Substitutions in an antibody Fv against an Opitutaceae XRE family transcriptional regulator

The target, an XRE family transcriptional regulator from Opitutaceae: MPIKKADLRREKICQEVIRLLQEEREQRALSMSEVAWRAGLSQQMVSYVERGLRMPTLDTLLRMADALEINLRKIIRKAEAAADQISVNETTNDS

The starting Fv: VH: QVQLQESGAEVMKPGASVKISCKATGYTISDYFIEWVKQRPGHGLEWIGEINPEKGKAYYNEKFKGKATFTADTSSNTAYMQLSSLTSEDSAVYYCARMDSSRGYWGQGTTLTVSS VL: DIELTQSPATLSVTPGDSVSLSCRASQSIGFSLHWYQQKSHESPRLLIKYADTLLSGIPSRFSGSGSGTDFTLSINSVETEDFGMYFCQQGGQLPLTFGGGTKLEIK

This is the structural model for those sequences.
């Protein structure tokens, strides 16, 4: 896989992890404030991570997943599947 | 059901100040940021800034610093934007929004007309 | 500030046509590009978030694609209710910025 396509895959995975965490939060009817309180994070940190304005550390992601009572591994698996679909489409379109 | 309800249309004279309200129902405003957006014909949509109502902390687009001031009253579940020193360039529709949600919630818009 | 350039400014089409609307960013924003529809006298309506994720309740004839600097909103078989303005919005950097819009109108 070309270096540019590997970078795109990683960007998609990061974006999908954040999107899926936001989706899980909203499905549980939890506010950003409640997740922040449970995770020991500021509301600004949760907001900016979810909006893509701040790159989270692994510790931040683990705290958010714990606050949501979900397995981060499951979220990453879903994100990888989404990114692999983009990589297949990009390869097809390079013909 | 989440709704953002803005105050009614305003007609103002140059040099005045105006305060637009954005009342949230269906959720507690201290739980989410509130965005403010300006829309003029021919100038599209402009992000004015946002407020974290829990802390009362506002973040402004540099273009609007000194023009707009955000506040929030958690007891009435209402956010406010004050525009000062009005000119004809401030004539626009103003929206409040919760743009960090999966569905995007927007107020109905407040039309401000500034004329002599 | 990140500039978003939408093209074309106006698309005149007949119901049943398929169309693509372009949004180009002045620098890479990854996938942090959102699409809104705005009908006359209404507030904006979010259609697609993060370049390609269709919101619940939005008709499947809408789709989004792209990454980095080049993004596309596609409408497969335009319906009469689809006429209006379409805006892209980047969420990757403050200040948040919007494209100038594409007007989709009946031919």
């Amino acid at each position: 896989m070309p270096i540019k396509k590997a970078d795109l895959r990683r960007e998609k995975i990061c974006q999908e992890v954040i999107r899926l965490l936001q989706e899980e939060r909203e499905q549980r009817a939890l506010s950003m404030s409640e997740v922040a309180w449970r995770a020991g994070l500021s509301q600004q940190m949760v907001s900016y991570v979810e909006r893509g304005l701040r790159m989270p550390t692994l510790d931040t992601l683990l705290r958010m997943a714990d606050a949501l009572e979900i397995n981060l591994r499951k979220i990453i698996r879903k994100a990888e599947a989404a990114a692999d679909q983009i990589s297949v489409n990009e390869t097809t379109n390079d013909s | 059901q989440v709704q953002l309800q803005e105050s009614g249309a305003e007609v103002m004279k140059p040099g005045a100040s105006v305060k637009i309200s954005c009342k949230a129902t269906g959720y507690t405003i201290s739980d989410y940021f509130i965005e403010w957006v300006k829309q003029r014909p021919g100038h599209g949509l402009e992000w004015i800034g946002e407020i974290n109502p829990e802390k009362g902390k506002a973040y402004y687009n540099e273009k609007f610093k000194g023009k707009a001031t955000f506040t929030a009253d958690t007891s009435s579940n209402t956010a406010y934007m004050q525009l000062s020193s009005l000119t004809s360039e401030d004539s626009a529709v103003y929206y409040c929004a919760r743009m960090d949600s999966s569905r995007g919630y927007w107020g109905q818009g407040t039309t401000l007309t500034v004329s002599s | 500030d990140i500039e978003l350039t939408q093209s074309p400014a106006t698309l005149s089409v007949t119901p049943g046509d398929s169309v693509s609307l372009s949004c180009r960013a002045s620098q890479s924003i990854g996938f942090s590009l959102h699409w809104y529809q705005q009908k006359s006298h209404e507030s904006p309506r979010l259609l697609i978030k993060y370049a390609d994720t269709l919101l619940s309740g939005i008709p499947s004839r809408f789709s989004g694609s792209g990454s980095g600097t080049d993004f596309t909103l596609s409408i497969n078989s335009v319906e009469t209710e689809d006429f209006g303005m379409y805006f892209c919005q980047q969420g990757g950097q403050l200040p948040l910025t919007f494209g100038g819009g594409t007007k989709l109108e009946i031919k």

The site was mostly helical. The light chain lay against target K12, Q15 and R19, while the heavy chain covered target Q22 to S33 and Q43 to R51, with heavy E35 and E50 both forming salt bridges to target R51. Numbering is sequential along each chain. However plausible they seem, all structures and binding effects here were computed, not measured.

Trial 1 combined heavy S101R, heavy S102N and light T53R. Heavy S101 had grazed target Q22 and E26, heavy S102 had hydrogen-bonded to target E26, and light T53 had rested on target R19. With these substitutions, predicted affinity slipped. No reliable pose emerged, though an arginine beside target R19 may have been repelled.

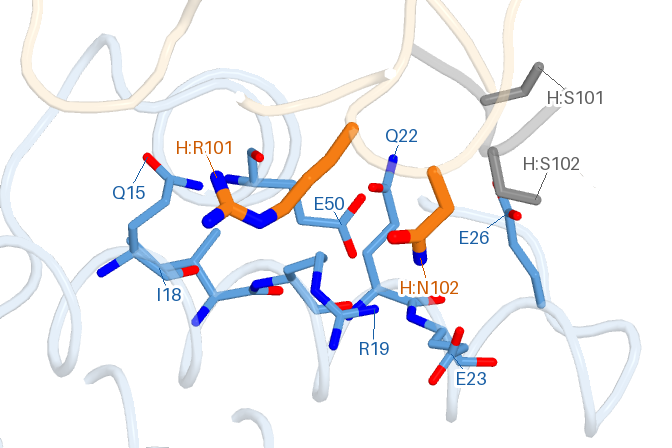
Heavy S101R and S102N laid onto the earlier pose near target Q22 and E26, with old side chains gray, new ones orange and target residues blue. Throughout, dashed lines are the polar contacts of just the one model drawn; the text goes by what most predictions agree on, which may be fewer bonds.

Trial 2 altered the binder by heavy E54D and Y59F. The glutamate had brushed target S33 and Q43, and the tyrosine had hydrogen-bonded to target Q44. The modelled grip stayed about as it was. Heavy D54 gained a hydrogen bond to target Q43 while heavy F59 kept only its packing, perhaps an even trade. Neither was kept.

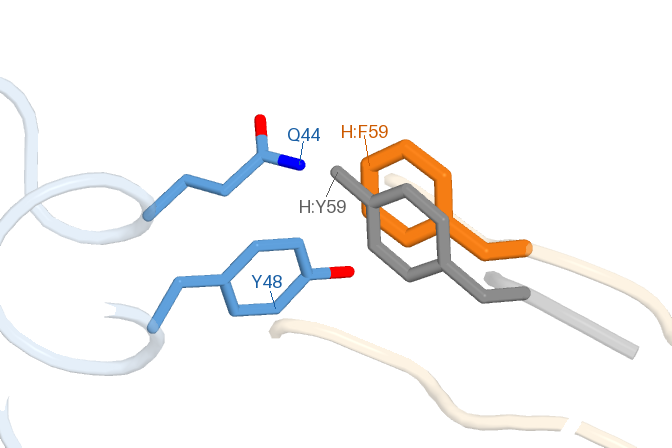
Heavy Y59F beside target Q44 and Y48.

Trial 3 paired heavy S102G, at the serine bonded to target E26, with light F31I, whose ring had lain against target E11, K12, Q15 and I86. The complex was expected to form far less readily. It could not be placed with confidence, but isoleucine may have covered that patch poorly, and glycine may have loosened CDR-H3.

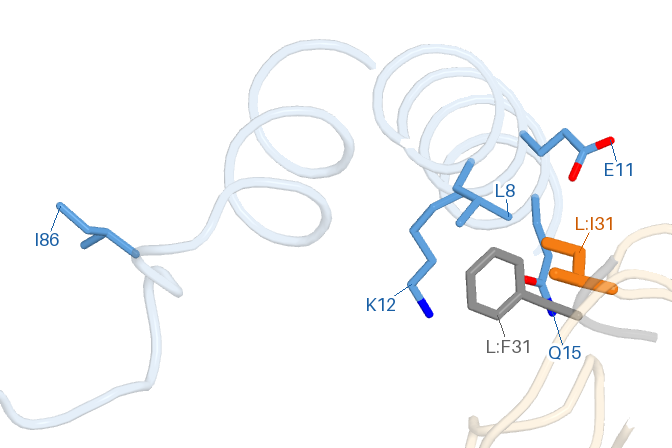
Light F31I among target L8, E11, K12, Q15 and I86.

Trial 4 introduced heavy Y32F and F33Y. The tyrosine had hydrogen-bonded to target R25 and touched target S31 and M32, while the phenylalanine had covered target Q44, S47 and Y48. Predicted affinity worsened sharply. Without a dependable pose, the contacts could not explain why moving one hydroxyl between neighbouring rings cost so much.

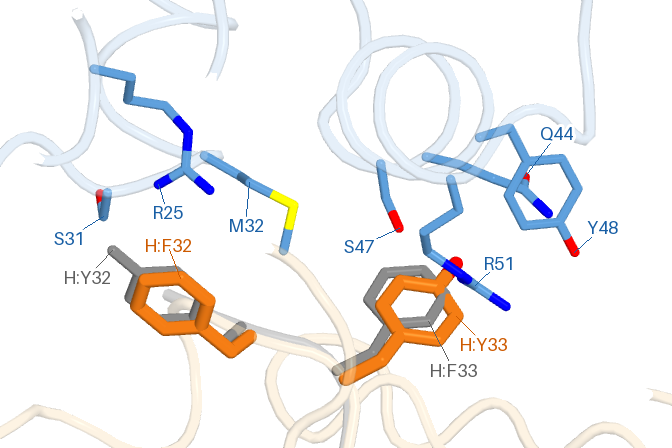
Heavy Y32F and F33Y near target R25, M32, S47 and Y48.

Trial 5 made heavy D100N and light D52E. Heavy D100 had touched target M32 and R51, its backbone bonded to target Q22. Light D52 had formed a salt bridge with target K12, close to the like charge of target E16. According to the model, the pair greatly decreased binding. The pose was uncertain, but the longer glutamate may have fitted badly between those charges.

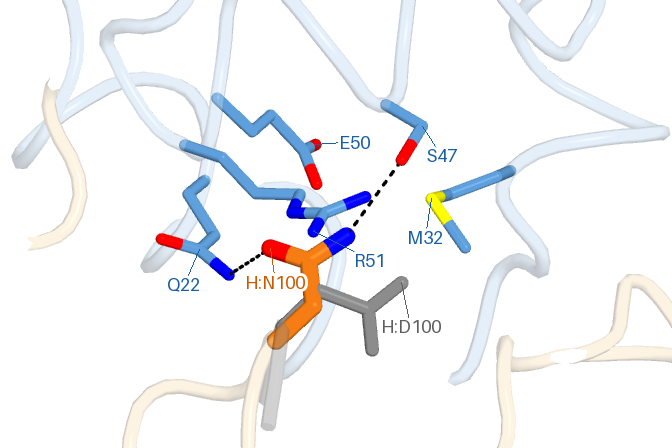
Heavy D100N near target Q22, M32 and R51.

Trial 6 combined heavy Y32G and F33Y with light D52N, changing the residues that met target R25, S47 and K12, respectively. Here predicted affinity was roughly preserved. Heavy G32 made little contact, heavy Y33 leaned on target S47, and light N52 hydrogen-bonded to target K12 and touched target I86. Evidently neither heavy F33Y nor losing the bond to target R25 was always costly, and perhaps glycine made room for the new tyrosine. The start remained the running best.

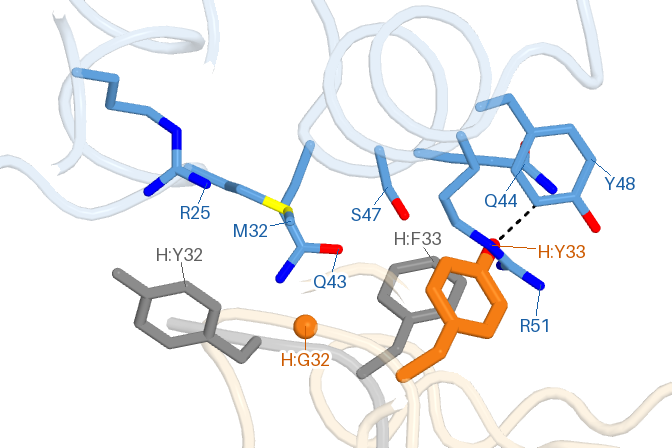
Heavy Y32G and F33Y near target R25, M32, Q43 and S47.

Trial 7 brought in heavy S30T and Y59Q, where the serine backbone had bonded to target Q43 and the tyrosine to target Q44. The computed grip was little changed. The heavy T30 backbone bonded to both target S33 and Q43, while heavy Q59 only skimmed target Q44 and Y48. Gains and losses probably cancelled, and neither substitution was retained.

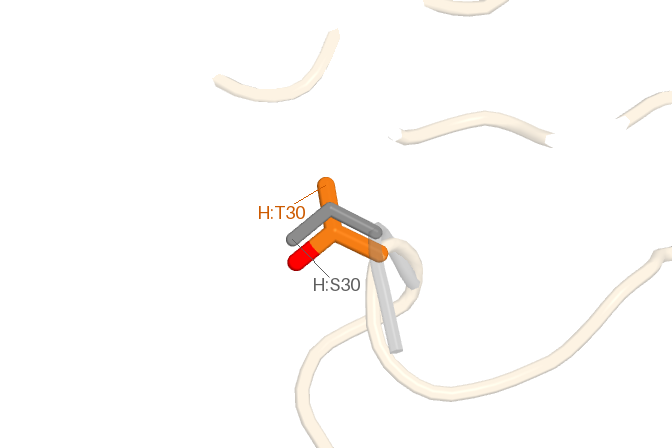
Heavy S30T, with no target residue near enough to draw.

Trial 8 tried heavy E54K and light G92R at the rim, where the glutamate had brushed target S33 and Q43, and the glycine target G52 and L53. The complex was predicted to form more readily, making this the running best. Heavy K54 settled against target Q43 and heavy F33 reached target M32, while light R92 stayed peripheral. Added packing or positive charge may have helped, but neither substitution was tested alone.

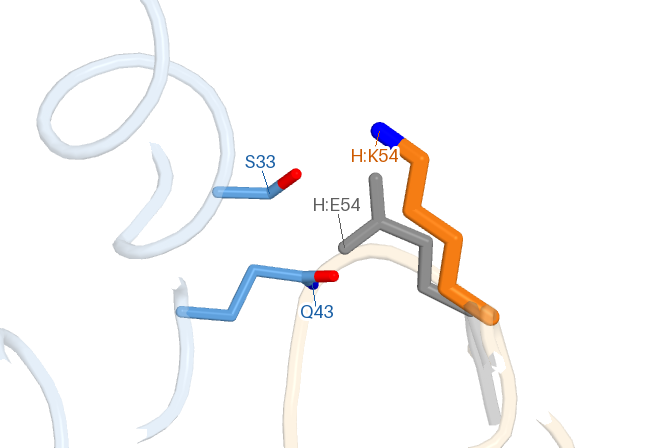
Heavy E54K beside target S33 and Q43.

Trial 9 introduced heavy Y32W and light D52M, replacing the partners of target R25 and K12. Computed affinity worsened greatly. No trustworthy pose resulted, but tryptophan may have been too bulky, and methionine offered lysine no polar partner.

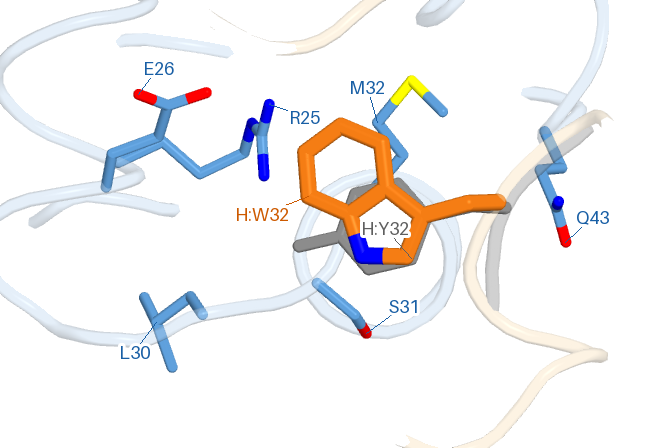
Heavy Y32W near target R25, L30, S31 and M32.

Trial 10 made heavy S101K and light R92I. The serine had only grazed target Q22 and E26, and the arginine target G52 and L53. In the model, binding decreased steeply, and the pose was unresolved. As in trial 1, a long cation at heavy 101 may have lacked room, though the accompanying change could also have been responsible.

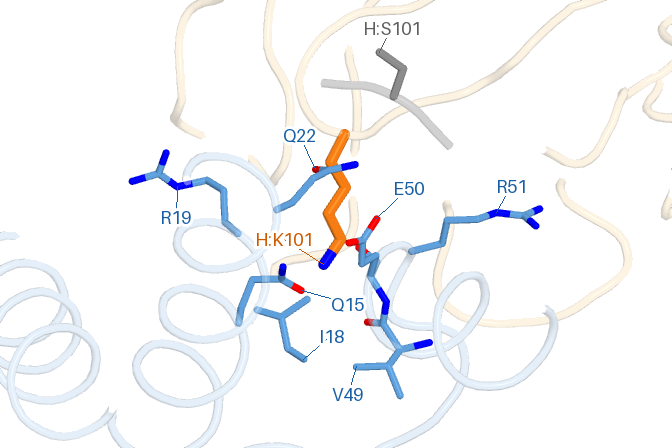
Heavy S101K laid onto the earlier pose near target I18, R19, Q22 and E50.

Trial 11 paired heavy K55E, at a position without steady target contact, with light T53H, where threonine had rested on target R19. With both made, predicted affinity climbed, and both joined the running best. Light H53 kept that packing and added a hydrogen bond to the arginine, as a neutral imidazole can. That was the likelier cause, although heavy E55, still out of contact, could have acted through charge.

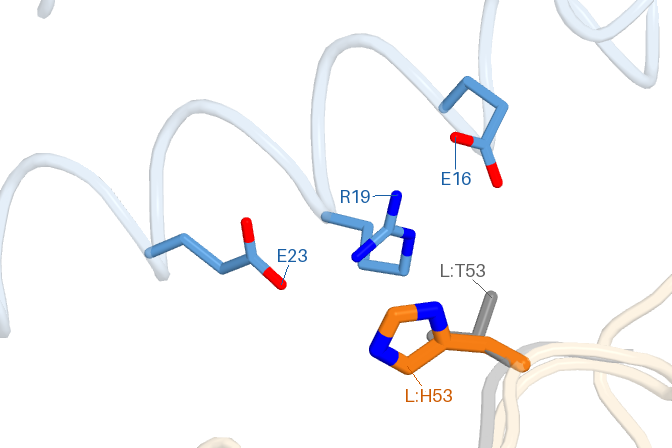
Light T53H beside target E16, R19 and E23.

Trial 12 altered the binder by heavy F33M, heavy D100L and light Y50W. Heavy F33 had by then covered target Q43, Q44 and S47, and heavy D100 had met target Q22 and R51. Light Y50 had touched target Q15 and R19 and bonded to the target E50 backbone. The modelled grip tightened, and all three were carried forward. Light W50 gave up that bond but spread across target Q15, I18, R19 and R51. Heavy L100 kept the aspartate's contacts and heavy M33 held only target S47, so the broad indole seemed the most plausible contributor, though it was not isolated.

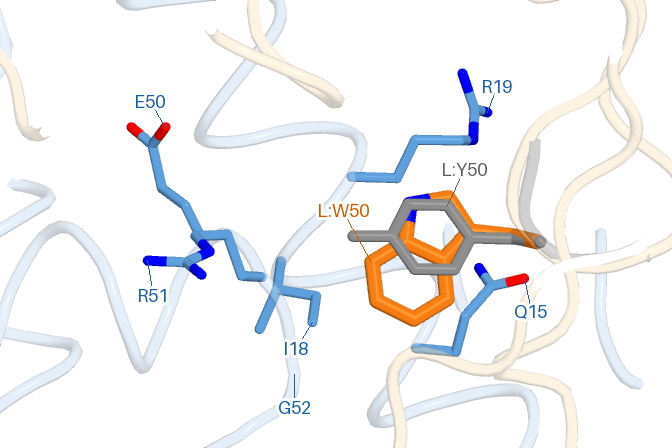
Light Y50W among target Q15, I18, R19 and R51.

Trial 13 tried light D52W and H53Q, at the salt bridge to target K12 and the hydrogen bond to target R19. The complex was expected to form much less readily. Both interactions vanished, light W52 made only glancing contact, and two hydrogen bonds to target Q22 were lost as well. Bulk apparently could not replace polar pairing on this charged helix.

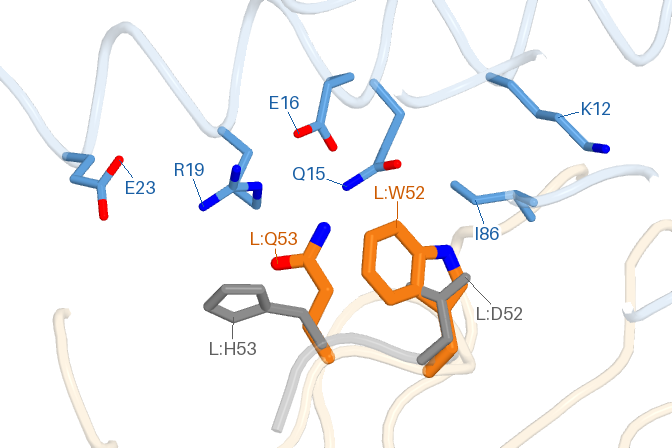
Light D52W and H53Q near target K12, Q15, E16 and R19.

Trial 14 introduced light W50Y and H53R, replacing the indole over target I18 and the histidine bonded to target R19. Predicted affinity worsened markedly. Light Y50 bonded to the backbone of target E50 and R51 but packed only against target Q15, and light R53 put a positive charge beside target R19. Lost coverage and repulsion probably outweighed a new salt bridge from light R92 to target E11.

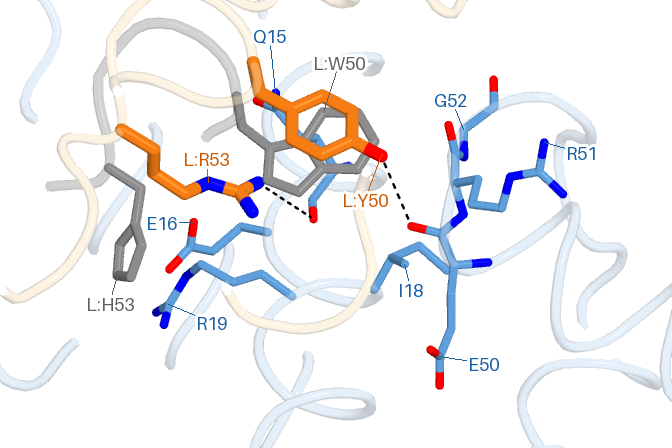
Light W50Y and H53R near target Q15, I18, R19 and R51.

Trial 15 made heavy E50V, heavy L100A and light Q93R. Heavy E50 had bonded to target Y48 and R51, heavy L100 had flanked that same arginine, and light Q93 had skimmed target L53. According to the model, binding fell greatly. No pose was convincing, but stripping both a countercharge and a packing partner from target R51 was a likely cause.

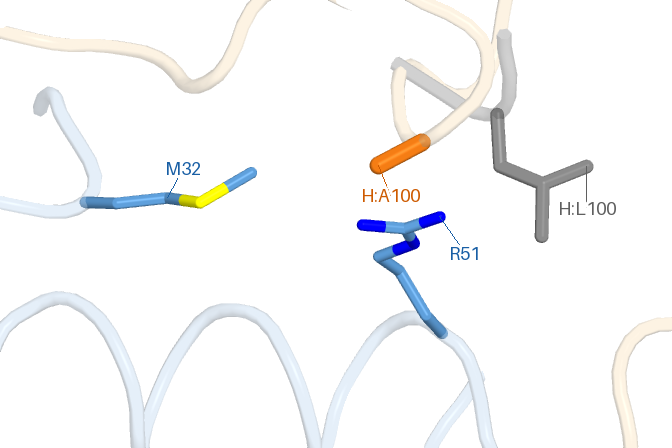
Heavy L100A beside target M32 and R51.

Trial 16 combined heavy N52D, heavy M99L and light W50Y. The asparagine had grazed target Q43, the methionine had lacked steady contact, and the tryptophan had spanned target Q15, I18, R19 and R51. With these in place, predicted affinity dropped a long way. Heavy D52 gained a hydrogen bond to target Q43 and heavy L99 brushed target R51, but light Y50 again traded broad packing for backbone bonds. That pointed to the indole's value without proving it.

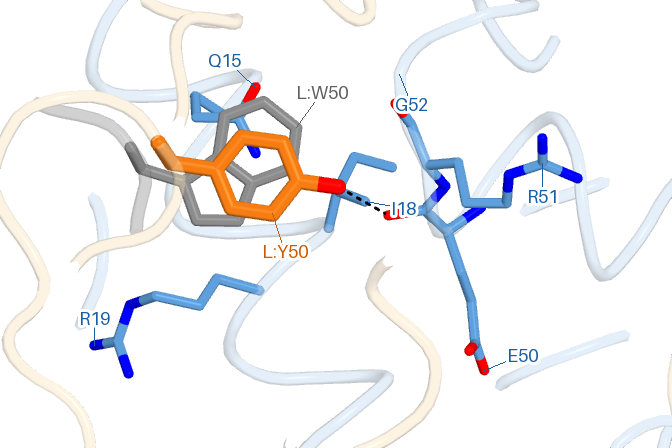
Light W50Y among target Q15, I18, R19, E50 and R51.

The overall best came from trial 12 and was predicted to bind far better than the start. It carried heavy F33M, E54K, K55E and D100L, with light Y50W, T53H and G92R.

Its sequence: VH: QVQLQESGAEVMKPGASVKISCKATGYTISDYMIEWVKQRPGHGLEWIGEINPKEGKAYYNEKFKGKATFTADTSSNTAYMQLSSLTSEDSAVYYCARMLSSRGYWGQGTTLTVSS VL: DIELTQSPATLSVTPGDSVSLSCRASQSIGFSLHWYQQKSHESPRLLIKWADHLLSGIPSRFSGSGSGTDFTLSINSVETEDFGMYFCQQGRQLPLTFGGGTKLEIK

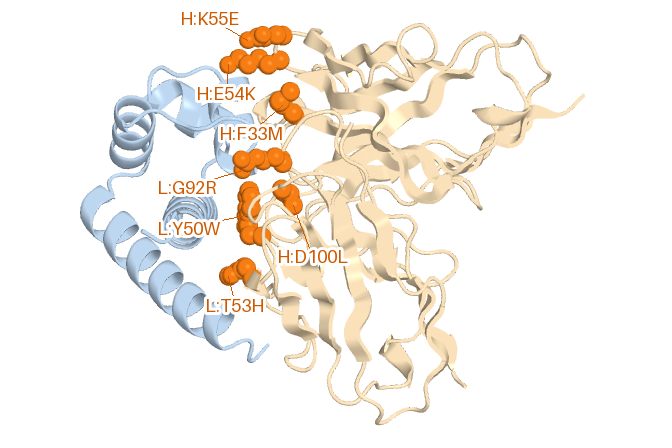
The final complex, with the target pale blue, the binder pale orange and side chains that differ from the start as orange spheres.

The predictions favored broad aromatics at light 31 and 50, covering the target helix from L8 to R19. Beside them they favored polar partners for its basic residues: a short aspartate at light 52 for target K12, and histidine at light 53 for target R19. Target R51 was best served by acids at heavy 35 and 50, with leucine alongside at heavy 100. Heavy Y32, Y59 and S102 supplied hydrogen bonds to target R25, Q44 and E26, though both tyrosines were replaceable in some combinations.

The predictions disfavored arginine at light 53, longer side chains at light 52, long cations at heavy 101, and trimming the light-chain aromatics or the heavy-chain partners of target R51. Every trial changed several residues at once, so each single-position preference remained an inference.